Engineer: What surface does this nanobody cover, and what are the sequences?

Analyst: It covers a sheet, adjoining loops and the end of a helix on a bacterial Phage-Barnase-EndoU-ColicinE5/D-RelE like nuclease 2 domain-containing protein. All structures and binding effects here are computed by a prediction model, not measured. Numbering runs sequentially along each chain.

Target: MAFSVNGVPIRLTRERWFHIVENHDELAGRYDDVLSTIENPDLILQGYGGALLAVRGMGRLRYLVVVYKELSSDDGFVLSAYFTRKIDRRKAIWKRSS

Starting binder: QVQLVESGGGSVQAGGSLRLSCAASGTTLRKKDLGWFRQAPGKEREGVAALFWVIDSTYYADSVKGRFTVSLDNAKNTVYLQMNSLKPEDTALYYCAAEEEPGGLGLEVDDFDYWGQGTQVTVSA

Predicted complex (target, then binder):
């Protein structure tokens, strides 16, 4: 479980984690990175369907993206996670303060 | 070179069904975010359906929910749009689109890298 920047508890079940790794095998061994990205992102993007994308830079041209939803102030869950070289900063709704 | 080729358009009476196909060459559609768009005469191109690979989920515009279904056949490298209970307001040129690298779960024209030529769907009253 991780708390979002809005203080919402975001669930990541063992079963959901196994499904994520099945589809995104580069995430094997990165469970804690996924949780820490929710709690301490570089930026958050607005996705379609109410999804939020927590983004953390991982080095040269690579980002860890964690897709999650906040169902209420007291509940949320992880939908997926993946690495990418592409983010659309125009969709940012939150950025880390320097 | 990437090509997307739509087919399956045509004329049908209201209440009918059509299945659009979009066959890809020069890339694989597996592990890509895929979209279907449409453009009626005098209107802007709008997203109607998406297959968001990164979250293993589909999206539909409110105007087509429950009537349209998007699916992917990896073996044929082809994405489909099954259109049921068609209405005259569904008349449009339909395009498939693909995003080379996963982005931010968008269904705007600017979110997609590759586009087909379109296939016409005409629904008569």
């Amino acid at each position: 479980m991780a708390f979002s920047v809005n203080g919402v508890p975001i669930r990541l079940t063992r079963e959901r984690w196994f499904h994520i790794v099945e589809n995104h095998d580069e995430l094997a061994g990165r469970y804690d990175d996924v949780l820490s990205t929710i709690e301490n992102p570089d930026l958050i993007l607005q996705g379609y369907g109410g999804a939020l994308l927590a983004v953390r830079g991982m080095g040269r041209l690579r980002y860890l993206v964690v897709v999650y939803k906040e169902l209420s102030s007291d509940d949320g869950f992880v939908l997926s996670a993946y690495f990418t070289r592409k983010i659309d900063r125009r969709k940012a709704i939150w950025k880390r303060s320097s | 070179q990437v090509q997307l080729v739509e087919s399956g358009g045509g004329s049908v009476q209201a209440g009918g069904s059509l299945r659009l196909s979009c066959a890809a060459s020069g890339t694989t559609l597996r592990k890509k975010d895929l979209g279907w768009f449409r453009q009626a005469p005098g209107k802007e191109r709008e997203g109607v359906a998406a297959l968001f690979w990164v979250i293993d989920s589909t999206y539909y515009a409110d105007s087509v929910k429950g009537r349209f279904t998007v699916s992917l056949d990896n073996a044929k490298n082809t994405v489909y749009l099954q259109m049921n209970s068609l209405k005259p307001e569904d008349t449009a040129l339909y395009y498939c689109a693909a995003e080379e690298e996963p982005g931010g779960l968008g269904l705007e024209v600017d979110d997609f890298d590759y586009w087909g030529q379109g296939t016409q769907v005409t629904v008569s009253a």

Engineer: What does G103A + D110G do in the binder's CDR3? G103's backbone hydrogen-bonds to target Y82, while D110 grazes target R90.

Analyst: The mutant ranks about level, so the start remains the working design. A103 trades that bond for contact with target K86 and I87, possibly an even exchange. G110 still only grazes R90.

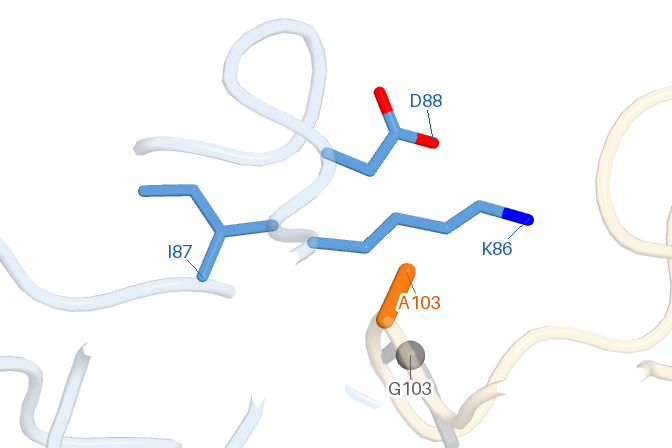
G103A beside target K86, I87 and D88, with the old side chain gray, the new orange and target residues blue. Here and below, any dashes link polar atoms that lie close in one sampled model; a bond that most other predictions lack is treated as absent in the text.

Engineer: And L105D? Binder L105 rests against target L53 and pairs its backbone with target Y48.

Analyst: It is predicted to weaken binding greatly and is dropped. No reliable pose emerges; burying a charge against hydrophobic L53 is probably costly.

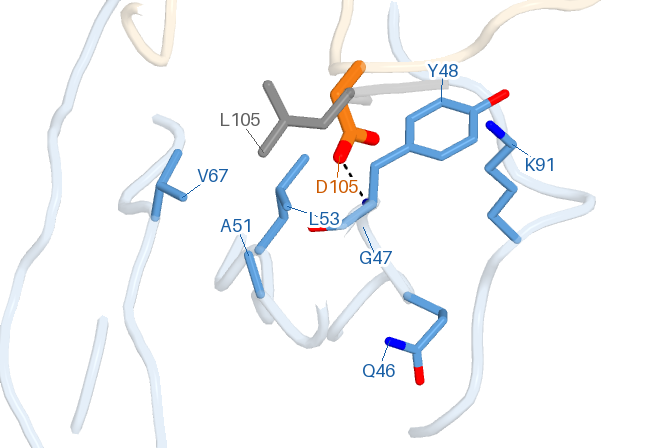
L105D near target Y48, L53 and V67.

Engineer: How about G103Y, at the glycine bonded to target Y82?

Analyst: It ranks lower. The tyrosine meets target K86, I87 and D88, but the Y82 bond goes, as does binder E99's salt bridge to K86. A ring may crowd this spot where alanine fits.

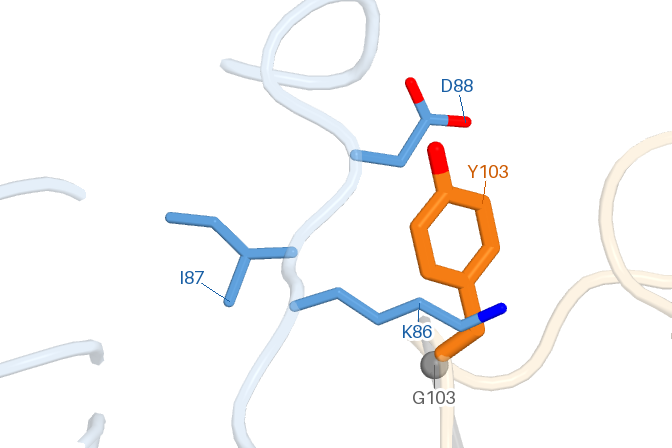
G103Y with target K86, I87 and D88.

Engineer: Y59N + D111Q? Y59, in CDR2, touches target Y48; D111, in CDR3, salt-bridges target K91 near the like-charged D88.

Analyst: Predicted binding weakens. N59 still touches Y48, and Q111 hydrogen-bonds to K86 and D88, but binder V54 loses its bond to target H24. Either substitution could be responsible.

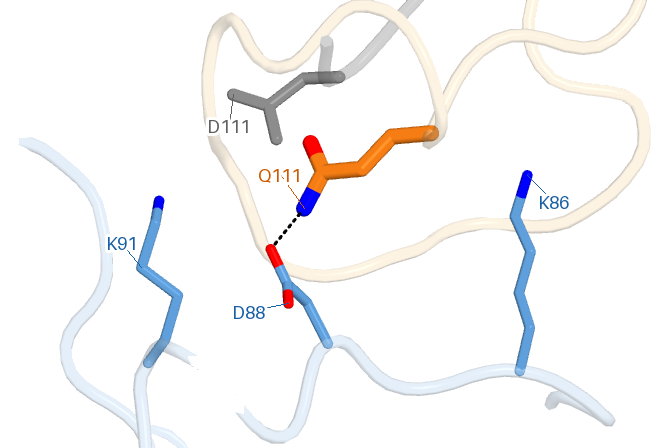
D111Q with target K86, D88 and K91.

Engineer: Y59M + G104Y? Y59 lies against target Y48, and CDR3's G104 only skims the target around Y48, L53 and Y82.

Analyst: This ranks higher and becomes the working design. M59 keeps the Y48 contact, Y104 reaches target K86, I87 and D88, and binder D56 gains a hydrogen bond to target H19. Filling space beside that loop plausibly helps, though the credit cannot be divided.

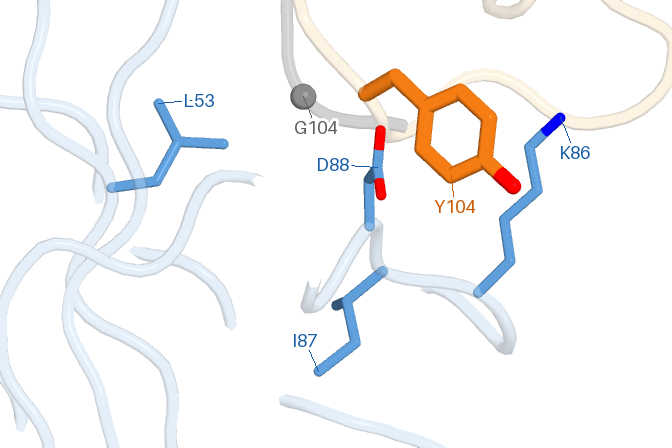
G104Y with target L53, K86, I87 and D88.

Engineer: What about D56N, at the CDR2 residue now bonded to target H19?

Analyst: The mutant ranks below the working design. N56 finds no lasting contact despite its similar size, suggesting that the histidine prefers a carboxylate.

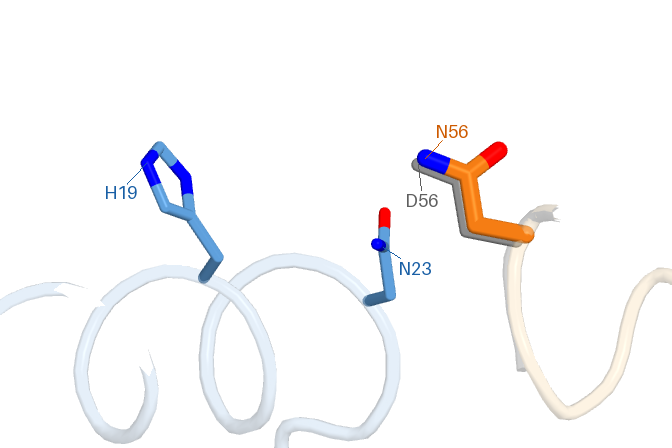
D56N near target H19 and N23.

Engineer: And L107F, where a CDR3 leucine leans on target Y48?

Analyst: It ranks far lower. F107 still touches Y48, but CDR2 loses its bonds to target H19 and H24. The larger ring may shift how the binder sits.

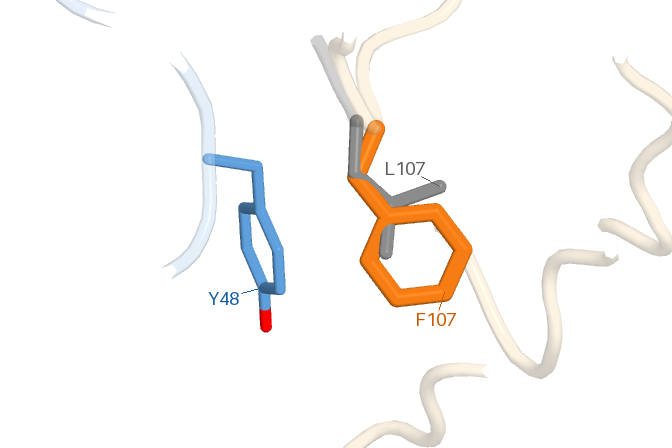
L107F beside target Y48.

Engineer: P102Y + D111M? In CDR3, P102 brushes target Y82, T84 and K86, and D111 pairs with target K91.

Analyst: Predicted binding weakens sharply. Y102 reaches target H24 and Y82, and M111 meets K86 and I87, while binder E99 and Y104 lose contacts with K86. Extra bulk or the lost charge may unsettle CDR3.

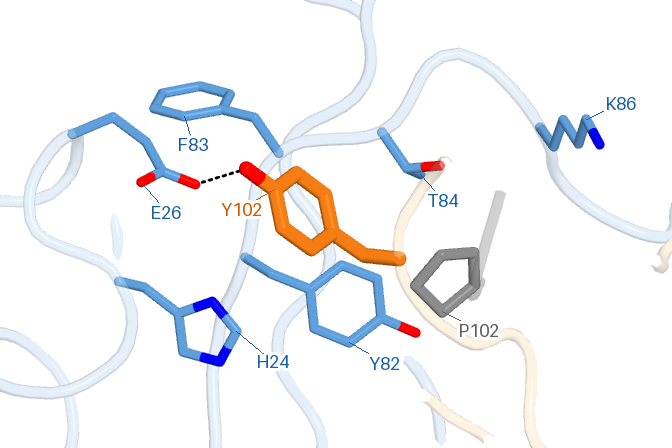
P102Y near target H24, Y82, T84 and K86.

Engineer: Y104F + L107R? Y104 lies along target K86, I87 and D88, and L107 against Y48.

Analyst: The pair ranks much lower. R107 stays by Y48, but F104 moves over to target Y48, A51 and V67. That suggests a rearranged loop, which either substitution might cause.

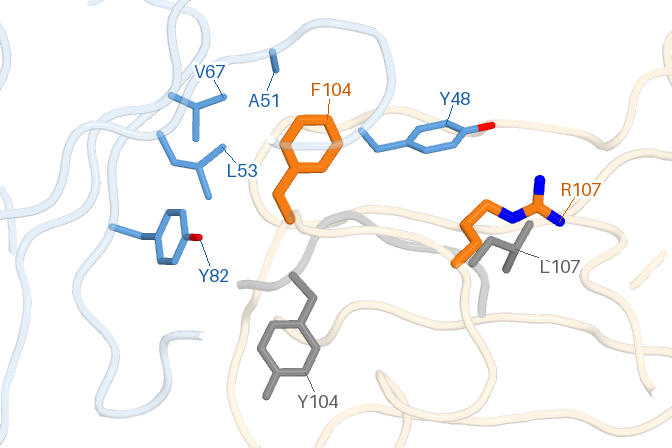
Y104F + L107R near target Y48, A51 and V67, with the old binder overlaid on the new pose.

Engineer: What happens with D56T, at the aspartate bonded to target H19?

Analyst: It is predicted to weaken binding. T56 keeps a hydrogen bond to H19, though binder E99 loses its bridge to target K86. As with asparagine, the missing charge may matter.

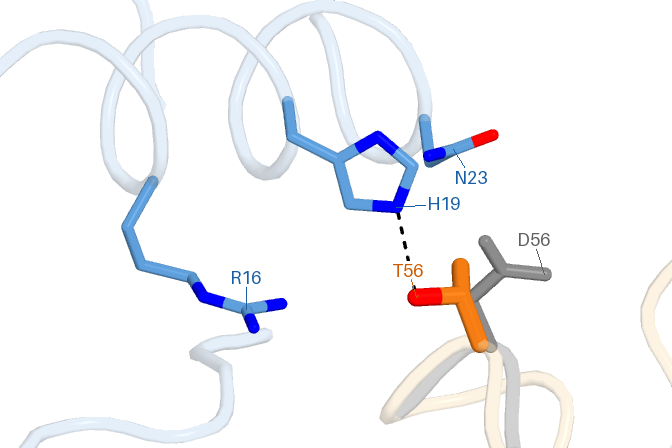
D56T near target R16, H19 and N23.

Engineer: And I55L? This CDR2 isoleucine sits against target V67 and S80.

Analyst: The ranking falls steeply. L55 retains only V67, and the binder's hydrogen bonds to target H19, H24 and Y48 disappear. Isoleucine's branching close to the backbone probably fits this part of the sheet better.

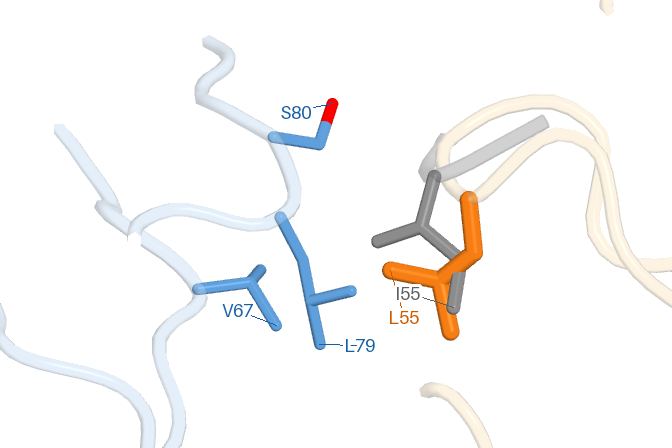
I55L with target V67, L79 and S80.

Engineer: M59Y + E99T? M59 touches target Y48, and CDR3's E99 salt-bridges target K86.

Analyst: This mutant ranks lower. The restored tyrosine touches Y48 and G49, while T99 has no persistent partner. Losing the charge pair could explain it, but so could reversing Y59M.

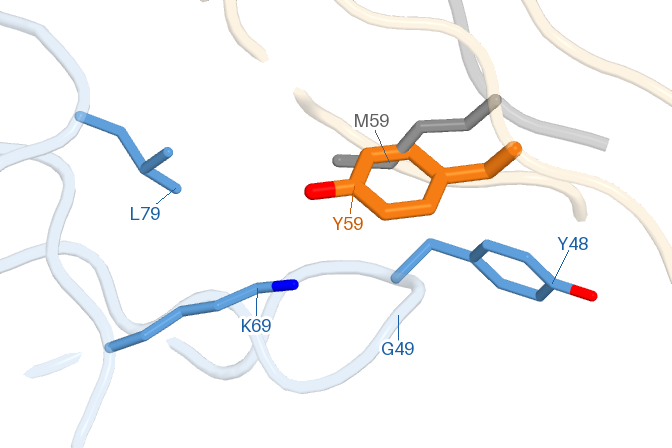
M59Y beside target Y48 and G49.

Engineer: M59L + L105V? Both old residues contact target Y48, and L105 also touches L53 and V67.

Analyst: Binding is predicted to be far weaker. L59 keeps its contact, but V105 hardly reaches the sheet and loses the backbone bond to Y48. Valine may be too short, though it is not tested alone.

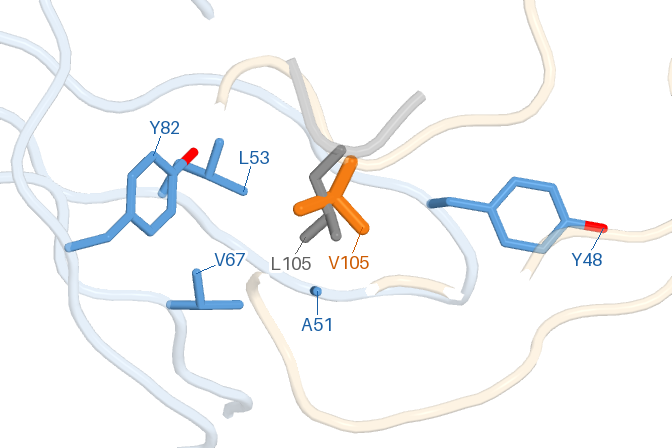
L105V near target Y48, L53 and V67.

Engineer: M59T + P102T? M59 meets target Y48, and P102 lightly touches Y82, T84 and K86.

Analyst: It ranks far below the working design. T59 holds Y48, and T102 touches Y82 and bonds to T84, but binder G103 loses its Y82 bond. Proline may help shape the loop, though M59T could also contribute.

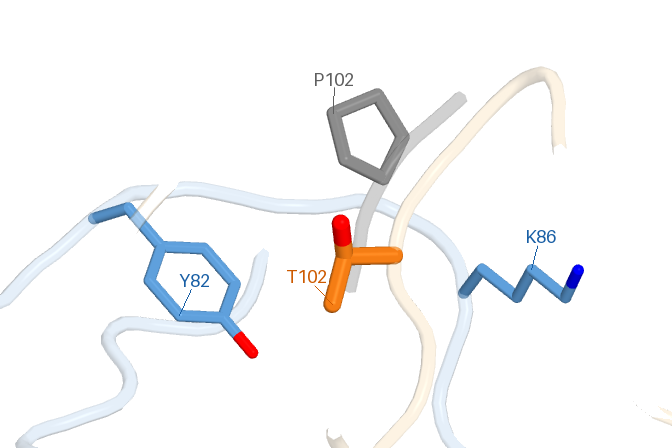
P102T with target Y82 and K86.

Engineer: E101Y + P102Y? CDR3's E101 hydrogen-bonds to target T84, R85 and K86, with P102 loosely alongside.

Analyst: Predicted binding weakens. Y101 merely grazes T84, while Y102 bonds to T84 through its backbone and touches K86. Binder E99 and D113 lose their K86 bridges, so the rings may disrupt this polar network.

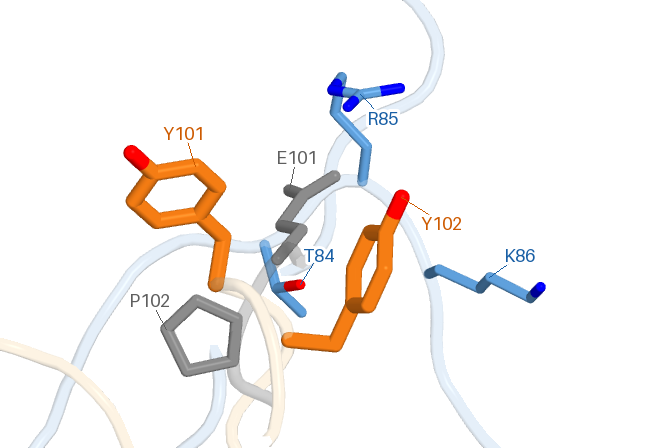
E101Y + P102Y with target T84, R85 and K86.

Engineer: E99D, shortening the binder residue that bridges to target K86?

Analyst: It ranks much lower. D99 keeps the bridge, while binder D56 loses its bond to target H19. The contacts do not readily explain so large a drop.

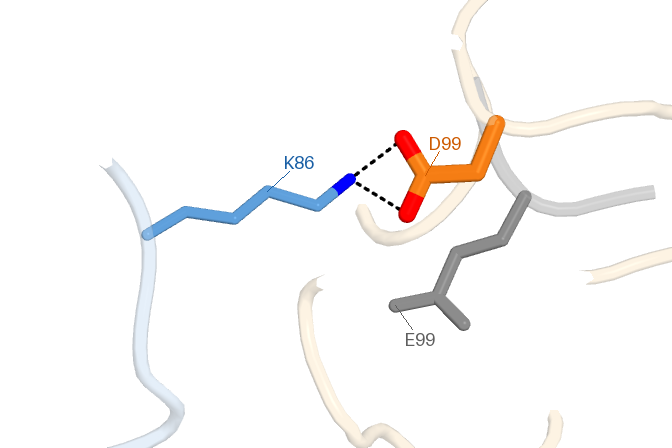
E99D beside target K86.

Engineer: W53T + I55N in CDR2? W53 rests on target H24, and I55 on V67 and S80.

Analyst: The pair is predicted to weaken binding severely. The complex cannot be placed reliably, perhaps because small polar residues remove hydrophobic support.

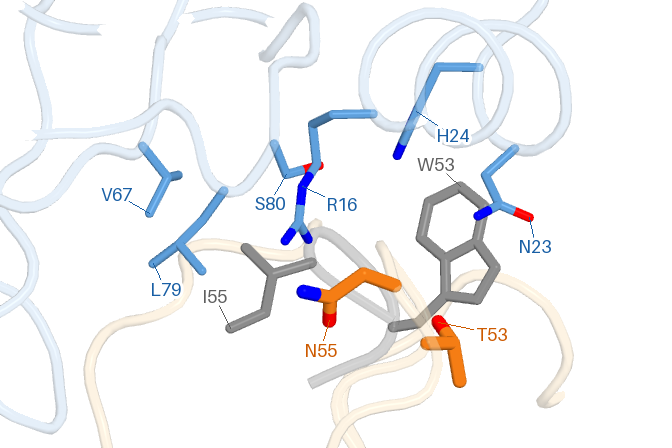
W53T + I55N near target H24, V67 and S80.

Engineer: Y104I, at the tyrosine touching target K86, I87 and D88?

Analyst: It is predicted to strengthen binding and becomes the working design. I104 keeps K86 and I87, although binder E99 and E101 lose bonds to K86. A compact aliphatic group may suit I87 and the lysine's carbon chain better.

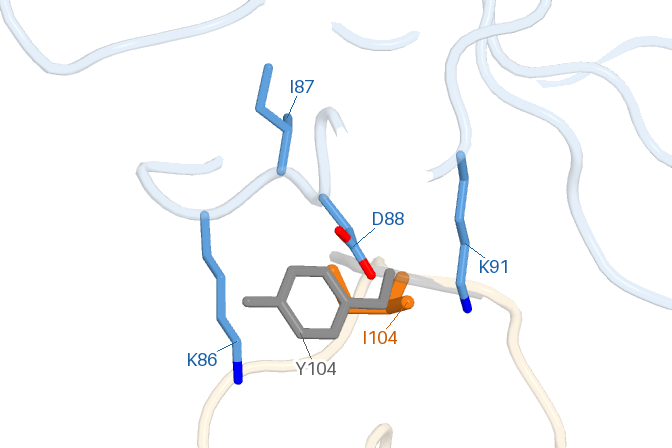
Y104I with target K86, I87, D88 and K91.

Engineer: M59F + G103M? M59 touches target Y48, and G103 bonds to Y82.

Analyst: This ranks far lower and is dropped. F59 keeps Y48, and M103 contacts target K86, I87 and D88, but the G103 and D56 hydrogen bonds go. Bulk at 103 may again interfere, though M59F could share the blame.

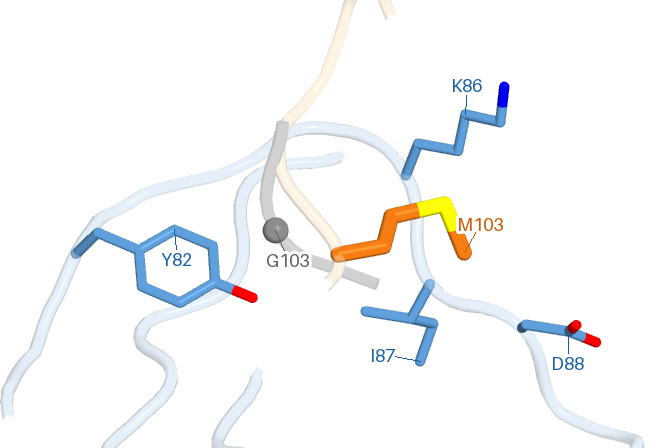
G103M with target Y82, K86, I87 and D88.

Engineer: Which design ranks highest overall?

Analyst: The one carrying Y59M + G104I relative to the start. It ranks far higher than the start, with a confidently predicted interface.

Final binder: QVQLVESGGGSVQAGGSLRLSCAASGTTLRKKDLGWFRQAPGKEREGVAALFWVIDSTMYADSVKGRFTVSLDNAKNTVYLQMNSLKPEDTALYYCAAEEEPGILGLEVDDFDYWGQGTQVTVSA

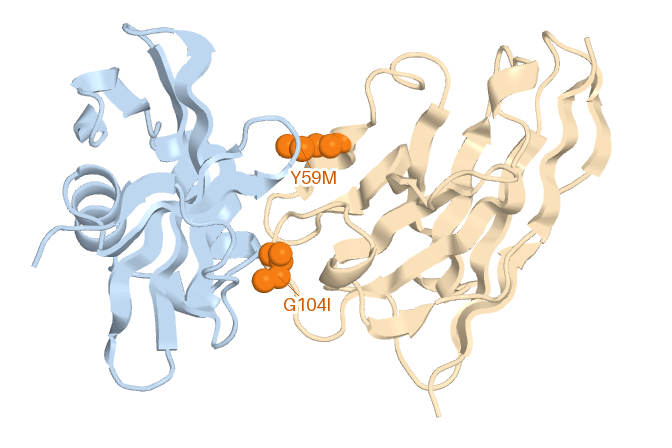
The final complex, target pale blue and binder pale orange, with changed side chains as orange spheres.

Engineer: So what does this target want from a binder?

Analyst: The predictions favor hydrophobic coverage of its sheet: binder I55 on target V67 and S80, L105 on L53 and V67, and F52, M59 and L107 around Y48. Binder W53 covers target H24, and a compact hydrophobe at 104 suits target K86 and I87.

Backbone hydrogen bonds from binder V54, G103 and L105 help position the loops. At the edges, the favored design has acids: D56 for target H19, D111 for K91 and D113 for K86. E99 is also worth keeping, although its bridge is absent from the final model.

The predictions argue against charge at binder 105, bulk at 103, phenylalanine at 107 and, less certainly, replacing P102. Even conservative substitutions such as I55L and E99D rank far lower, so similar chemistry is no guarantee of fit.